The starting design is a 67-residue minibinder that lays two strands and a helix against its target, a bacterial SMI1/KNR4 family protein.

Target: MDNILQKRIEKLVDSDNALRGRPATDNEIKDAEINLNIKFDTQYIDFIKIFGGAFCGIAIHAFDNGDMIGNETVTELTQRFRQYTTNLSDELMNSYVISDDGAGNPILISRTGHVLIYFHDSGETEVLHTTFNDLLNQALS

Starting binder: MSLRDLIAEYAELFGIDEDDDYYYFPLYRRRNGSGLVYRYRVSDMSDEELEQFLRLLKILVKFRADQ

Predicted complex (target, then binder):
């Protein structure tokens, strides 16, 4: 993770422990990769291993989230998305849900590290950012 | 001053839009100039949820001021 980005996140989330969770462990990451049949993006891993699930202008779910985020893990969000979404594309089947837009549209990271939004009303998918750190930088601005 | 009045003041200080049901946080700006927003639905929040939202807004106002 970029040092400037990390310090901006720390400045926000260290002001209140409700904004961050417990750092993710390697075992939690491995178990979720097996459960979801995916590989987590390295930028997402770097983030959750420092901050857990944390609020950075947008709620980022991991395995242990700050109280202001809610208790749902990235695994639970992804399982729910797969359960309620029919005819998942290969891209979406290899993606995982890290957040939403507050209106029921999940925000995901793809196998290639792209940040996606899925619009449940139309079934369309849009690329929001090509990297997870770009999402964080925009959400913090 | 009510809890909702305080939330409205801090939301104004932070510079976010609202209607009767939602507070709108910028999420992403598309190339055509249209934007996506994160929507905080406040119309059905309990007092405990509103207190948490106000706590978040206070943190965000301070964070921006310290930038």
């Amino acid at each position: 993770m970029d040092n400037i980005l990390q310090k901006r996140i720390e400045k926000l989330v260290d002001s209140d422990n409700a904004l961050r969770g417990r750092p993710a462990t390697d075992n939690e990451i491995k178990d979720a990769e097996i459960n979801l049949n995916i590989k987590f993006d390295t930028q997402y891993i770097d983030f959750i291993k420092i901050f857990g699930g944390a609020f950075c202008g947008i709620a980022i779910h991991a395995f242990d989230n700050g109280d202001m985020i809610g208790n749902e893990t990235v695994t639970e969000l992804t399982q729910r998305f797969r359960q309620y979404t029919t005819n998942l594309s290969d891209e979406l089947m290899n993606s995982y849900v890290i957040s939403d837009d507050g209106a029921g549209n999940p925000i995901l990271i793809s196998r290639t590290g792209h940040v996606l939004i899925y619009f449940h009303d139309s079934g369309e998918t849009e690329v929001l950012h090509t990297t997870f750190n770009d999402l964080l930088n925009q959400a913090l601005s | 001053m009510s809890l909702r009045d305080l939330i409205a003041e801090y939301a104004e200080l932070f510079g976010i839009d609202e209607d009767d049901d939602y507070y709108y946080f910028p999420l992403y700006r598309r190339r055509n100039g249209s934007g996506l927003v994160y929507r905080y639905r406040v119309s059905d929040m309990s007092d405990e949820e509103l207190e948490q939202f106000l706590r978040l807004l206070k943190i965000l106002v301070k964070f921006r001021a310290d930038q």

On the binder's second strand, L27 rests on target I58 and I107, while R30 pairs with target E126. The third strand runs past target D100, D101 and G102. The second helix sets L56, I59, L60 and F63 against a largely hydrophobic surface that includes target L12, L19, F55 and M68.

All structures here are computed, and the effects on binding are estimates drawn from them, with no experimental test. Each variant carries substitutions in the best binder so far, called the parent.

What do L27→I, Y28→K, Y38→F and R39→A do on the strands?

Prediction: Modelled affinity is about unchanged, and the parent stays. K28 forms a salt bridge with target E126, but I27 leaves target I58 and I107. A39 keeps the hydrogen bond to target D101, which needs only backbone atoms.

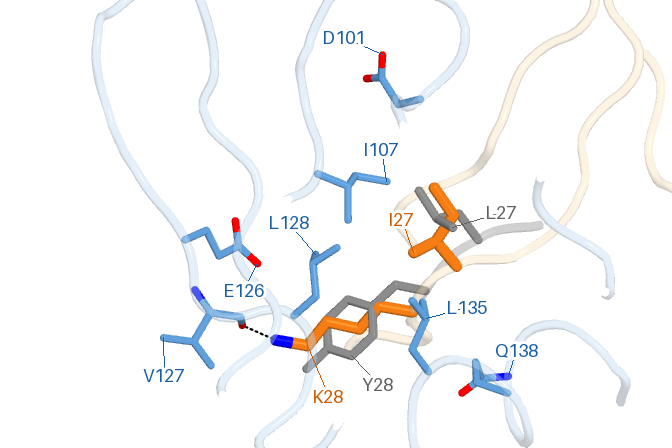
L27→I and Y28→K near target D101, I107 and E126, with old side chains gray, new ones orange and target residues blue. Each close-up shows one of several predicted models, with close polar atoms joined by dashes; the discussion ignores those that don't recur across predictions.

How does the binder respond to L36→M and I59→F?

Prediction: The modelled interface deteriorates sharply. In the parent, L36 touches target I117 and F119, and I59 touches target D16 and L19. The variant has no reliable placement, so neither substitution can be singled out.

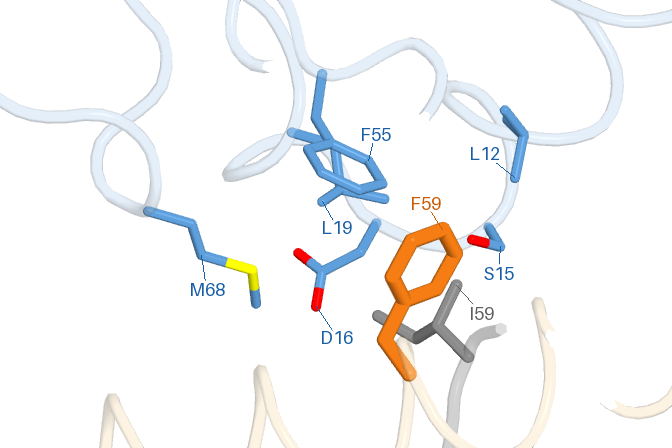
I59→F among target D16, L19 and F55.

What about Q52→M and D66→S, toward opposite ends of the helix?

Prediction: Expected binding stays about level, so neither is kept. M52 meets target M68 as glutamine did. S66 adds a hydrogen bond to target K11, while binder L27 loses target I107.

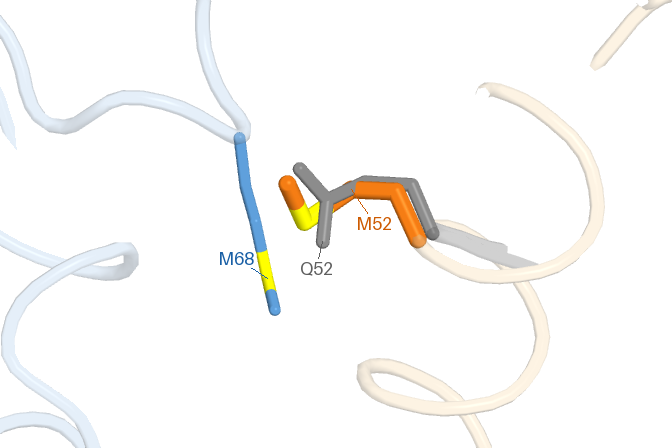
Q52→M beside target M68.

What if the helix takes L56→Y, L60→F, F63→L and D66→N?

Prediction: This is expected to be a much weaker binder, and its position on the target is uncertain. The parent's L56 and L60 both lean on target F55, where two added rings might cause crowding.

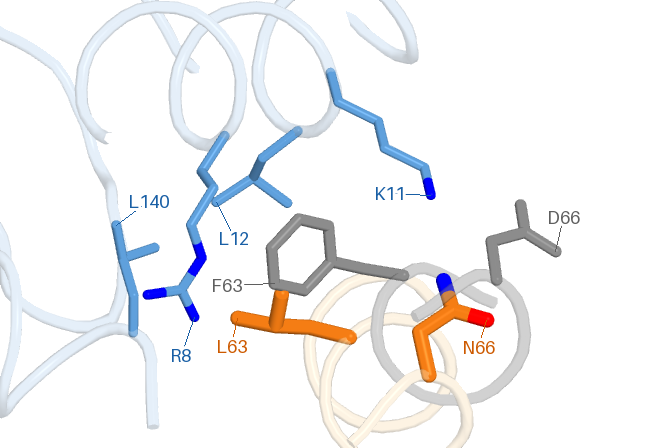
F63→L and D66→N near target R8, K11 and L12.

What follows from Y28→K, Y38→R, R39→A and Q67→E?

Prediction: Computed affinity increases greatly, and this variant becomes the parent. K28 gives up tyrosine's contact with target H129 and pairs with target E126. R38 hydrogen-bonds to the backbone of target D100, A39 retains its backbone bond, and the terminal E67 turns a glancing contact into a salt bridge with target R8. Complementary charges plausibly help. Since Y28→K and R39→A also appear in the neutral first variant, they do not guarantee a gain.

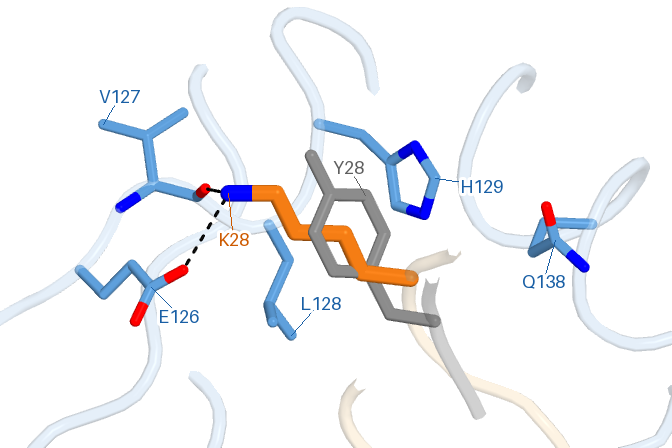
Y28→K beside target E126, V127 and L128.

How does this parent take L36→E, R38→W, R55→K and L56→R?

Prediction: Modelled affinity decreases steeply, and the binder shifts. E36 loses leucine's packing against target F119 and L128, and the salt bridges from binder 55 to target D16 and binder R30 to target E126 vanish. Charging two hydrophobic positions is probably costly.

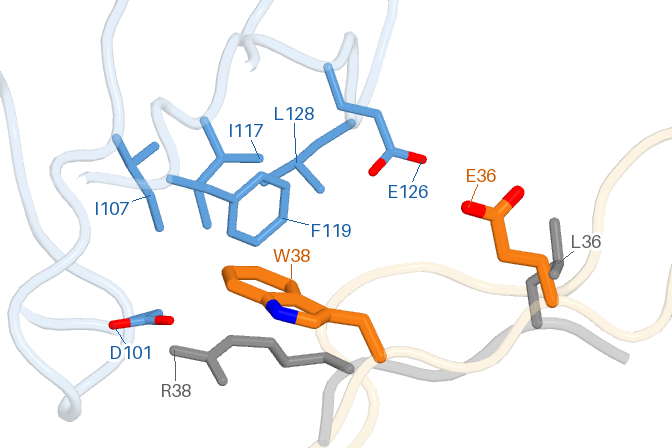
R38→W and L36→E near target D101, F119 and L128, with the parent laid onto the new pose.

What is the effect of P26→L, R29→K, Q52→V and F63→Y?

Prediction: The modelled interface deteriorates. Y63 hydrogen-bonds to the backbone of target R8 and V52 reaches target M68, while binder L27 loses target I107. Binder positions 26 and 29 remain peripheral. These contacts do not clearly explain the decline.

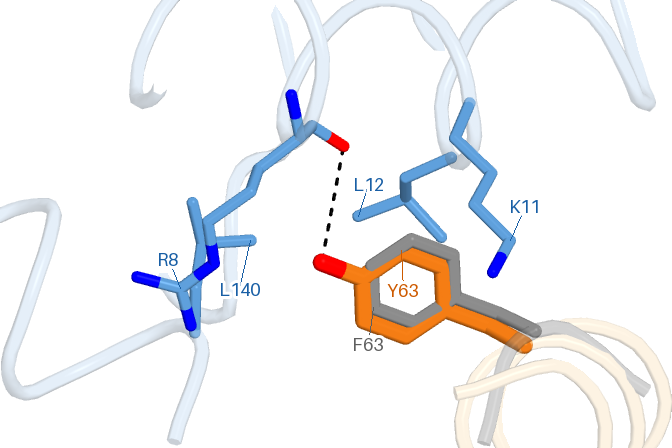
F63→Y among target R8, K11 and L12.

Where do L27→I and L60→M lead?

Prediction: A weaker binder is expected. M60 adds target L12 to its contact with target F55, but I27 lacks the backbone bond to target H129, and binder K28 parts from target E126. The strand's losses may outweigh the extra packing.

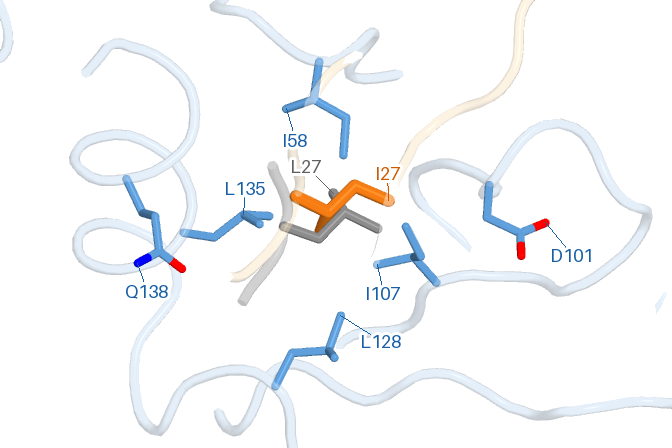
L27→I near target I58, D101 and I107.

What happens with R30→K, Q52→F, R55→K and L60→I?

Prediction: Computed affinity decreases greatly. Yet the lysines preserve the salt bridges to target E126 and D16, I60 still meets target F55, and F52 lies against target D67 and M68. K55 does lose target M68, but the contacts leave so large a drop unexplained.

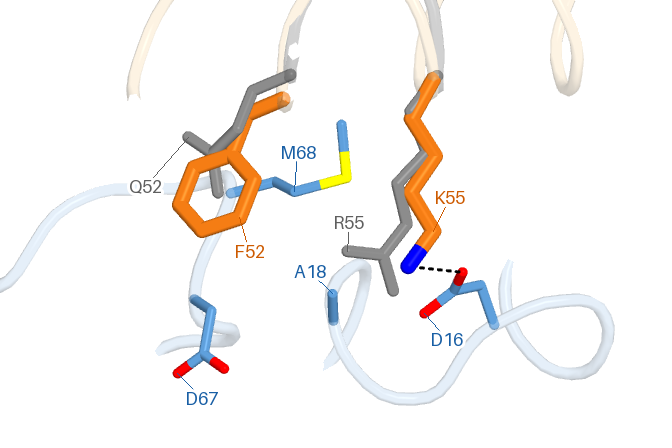
R55→K and Q52→F near target D16, D67 and M68.

And with R30→M, L36→F, R38→K and R55→K?

Prediction: The modelled interface deteriorates badly. Target E126 loses its salt bridges to both binder 28 and 30, and F36 leaves target F119 and L128. A new salt bridge from K38 to target D100 apparently cannot compensate.

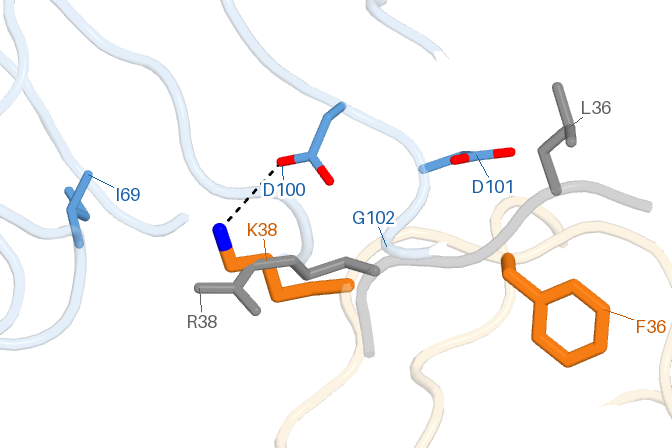
R38→K and L36→F near target D100 and D101, with the parent laid onto the new pose.

How do L27→V, L36→E, Y40→T and L56→Y fare?

Prediction: Much weaker binding is expected, and no trustworthy arrangement emerges. The three replaced leucines cover hydrophobic patches around target I58, F119 and F55 in the parent, so disturbing them together is a plausible cause.

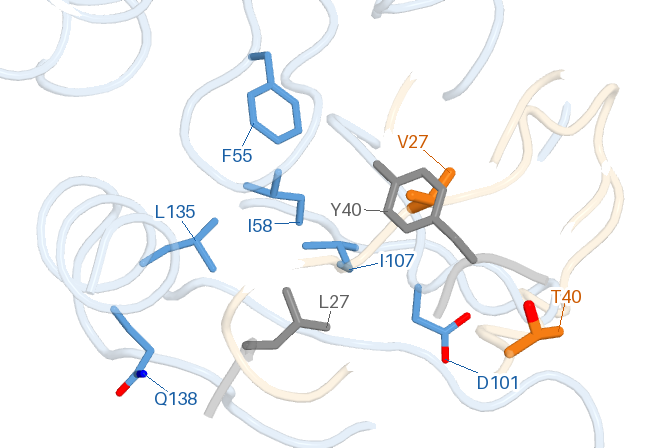
L27→V and Y40→T near target F55, I58 and I107, with the variant laid onto the parent's pose.

What comes of K28→L, R55→Y, F63→H and R64→A?

Prediction: Modelled affinity decreases sharply, and the binder cannot be placed with confidence. Leucine and tyrosine cannot supply the parent's salt bridges to target E126 and D16, which may account for part of the loss.

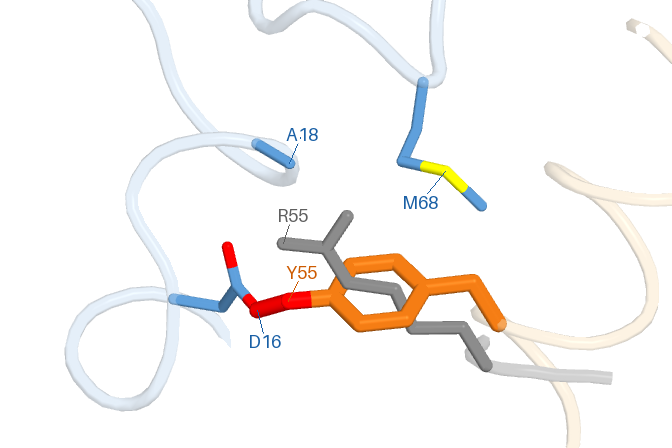
R55→Y beside target D16, A18 and M68.

What if two leucines become their isomer, through L27→I and L56→I?

Prediction: Computed affinity decreases. I56 adds target L19 to its packing, but I27 trades target I58 for D101, and binder K28 loses target E126. Branching nearer the backbone may alter how the strand sits.

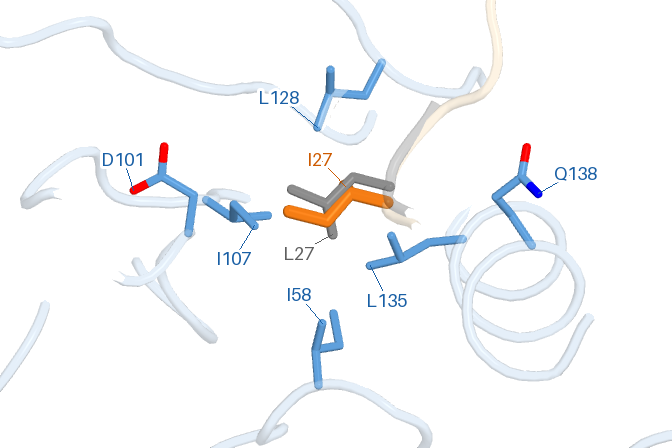
L27→I among target I58, D101 and I107.

How does the interface respond to L27→S, R29→H, Y40→K and F63→L?

Prediction: In the model it deteriorates severely, leaving no dependable pose. Serine is too small and polar to mimic L27 against target I58 and I107, and leucine offers less surface than F63 near target K11 and L12. Either could contribute.

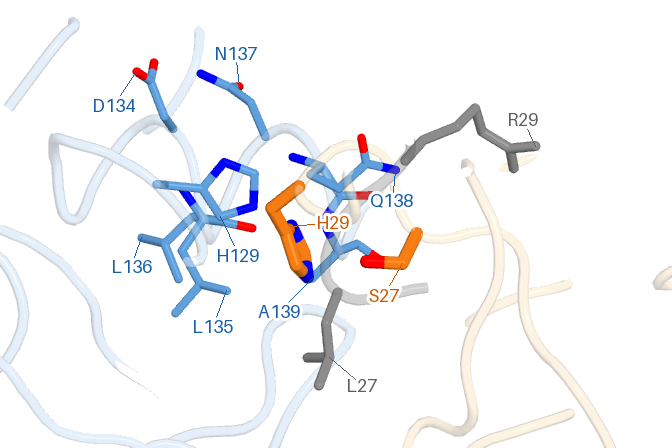
L27→S and R29→H near target H129, L135 and Q138, with the variant laid onto the parent's pose.

What do L27→H, R38→K, I59→V and L60→F bring?

Prediction: The variant is expected to bind far more weakly. H27 leaves target I58 and I107, K38 only grazes target D100, and V59 loses target D16. F60 gains packing, but binder K28 lets go of the target strand, suggesting that this anchor has loosened.

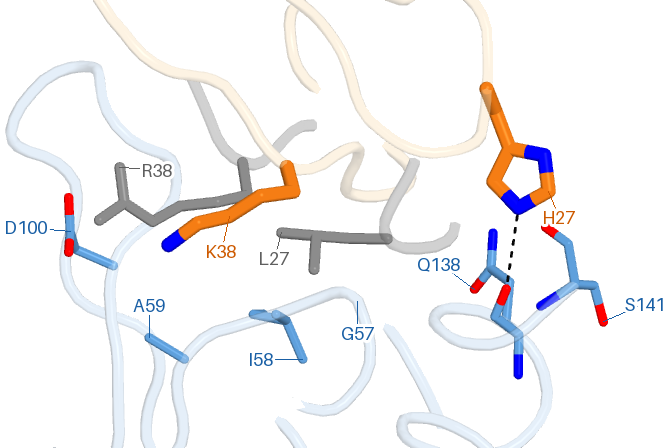
L27→H and R38→K near target G57, D100 and Q138, with the parent laid onto the new pose.

What about F25→Y with the charge reversal K28→E?

Prediction: The modelled interface deteriorates. E28 still touches target L128 but loses the bonds to target E126 and V127. Repulsion between the glutamates may outweigh Y25's new hydrogen bond to the backbone of target A139.

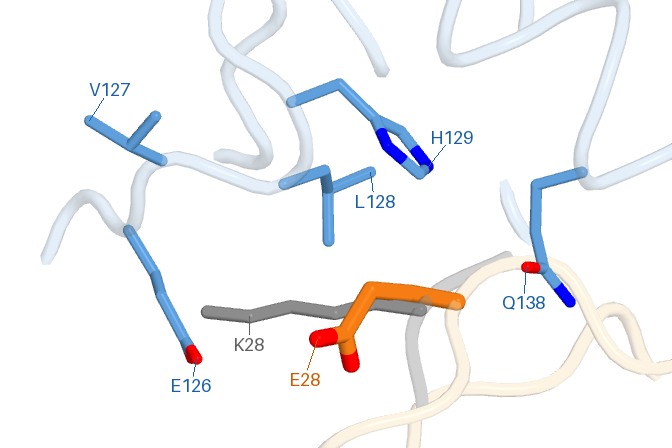
K28→E beside target E126, V127 and L128.

What happens when the third strand takes L36→I and R41→F?

Prediction: Modelled affinity increases, making this the new parent. I36 keeps target L128 and exchanges target F119 for I117 and E126. Binder position 41 has no consistent target contact before or after. A better fit at 36 is thus plausible, although F41 could act through the binder's own fold.

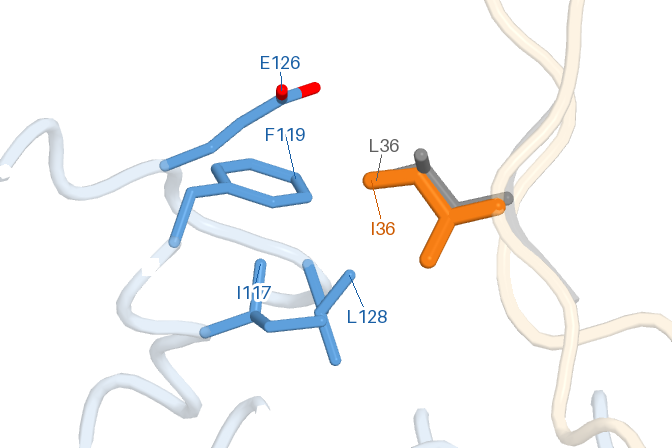
L36→I among target I117, F119, E126 and L128.

How do L27→I and Q52→M behave in this setting?

Prediction: Expected affinity hardly moves, and the parent is retained. I27 adds packing against target D101 and I107, and M52 against target M68. Binder K28 loses target E126 and binder I36 loses target I117, so gains and losses may cancel.

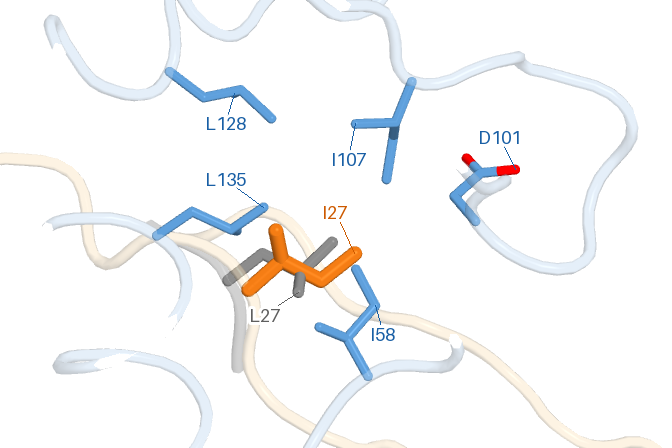
L27→I beside target I58, D101 and I107.

The best design overall carries Y28→K, L36→I, Y38→R, R39→A, R41→F and Q67→E. Its interface is modelled with confidence, and it is expected to be a much stronger binder than the starting design.

Final binder: MSLRDLIAEYAELFGIDEDDDYYYFPLKRRRNGSGIVRAYFVSDMSDEELEQFLRLLKILVKFRADE

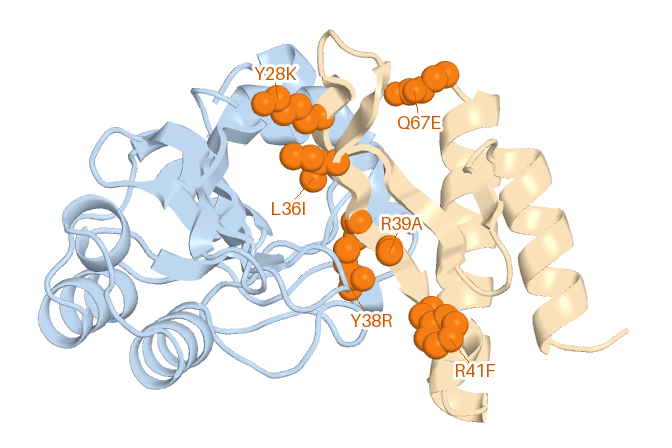
The final complex, with the target pale blue, the binder pale orange and the substituted side chains as orange spheres.

Against this target, the predictions favor hydrophobic packing bordered by complementary charges. On the binder's strands, that means aliphatic side chains at 27 and 36, facing target I58 and I117 respectively, and positive ones at 28 and 30, facing target E126. Isoleucine appears to suit 36, whereas no variant with it at 27 surpasses its parent. Binder R38 bonds to the backbone of target D100, and alanine suffices for the backbone bond at 39.

On the helix, the predictions favor keeping L56, I59, L60 and F63 over target L12, L19, F55 and M68, flanked by binder R55 against target D16 and the terminal E67 against target R8. They disfavor variants with polar residues at binder 27, acids at 28 or 36, aromatic rings at 56, 59 or 60, or replacements for R55 or F63. Because these substitutions always come with others, each preference remains an inference.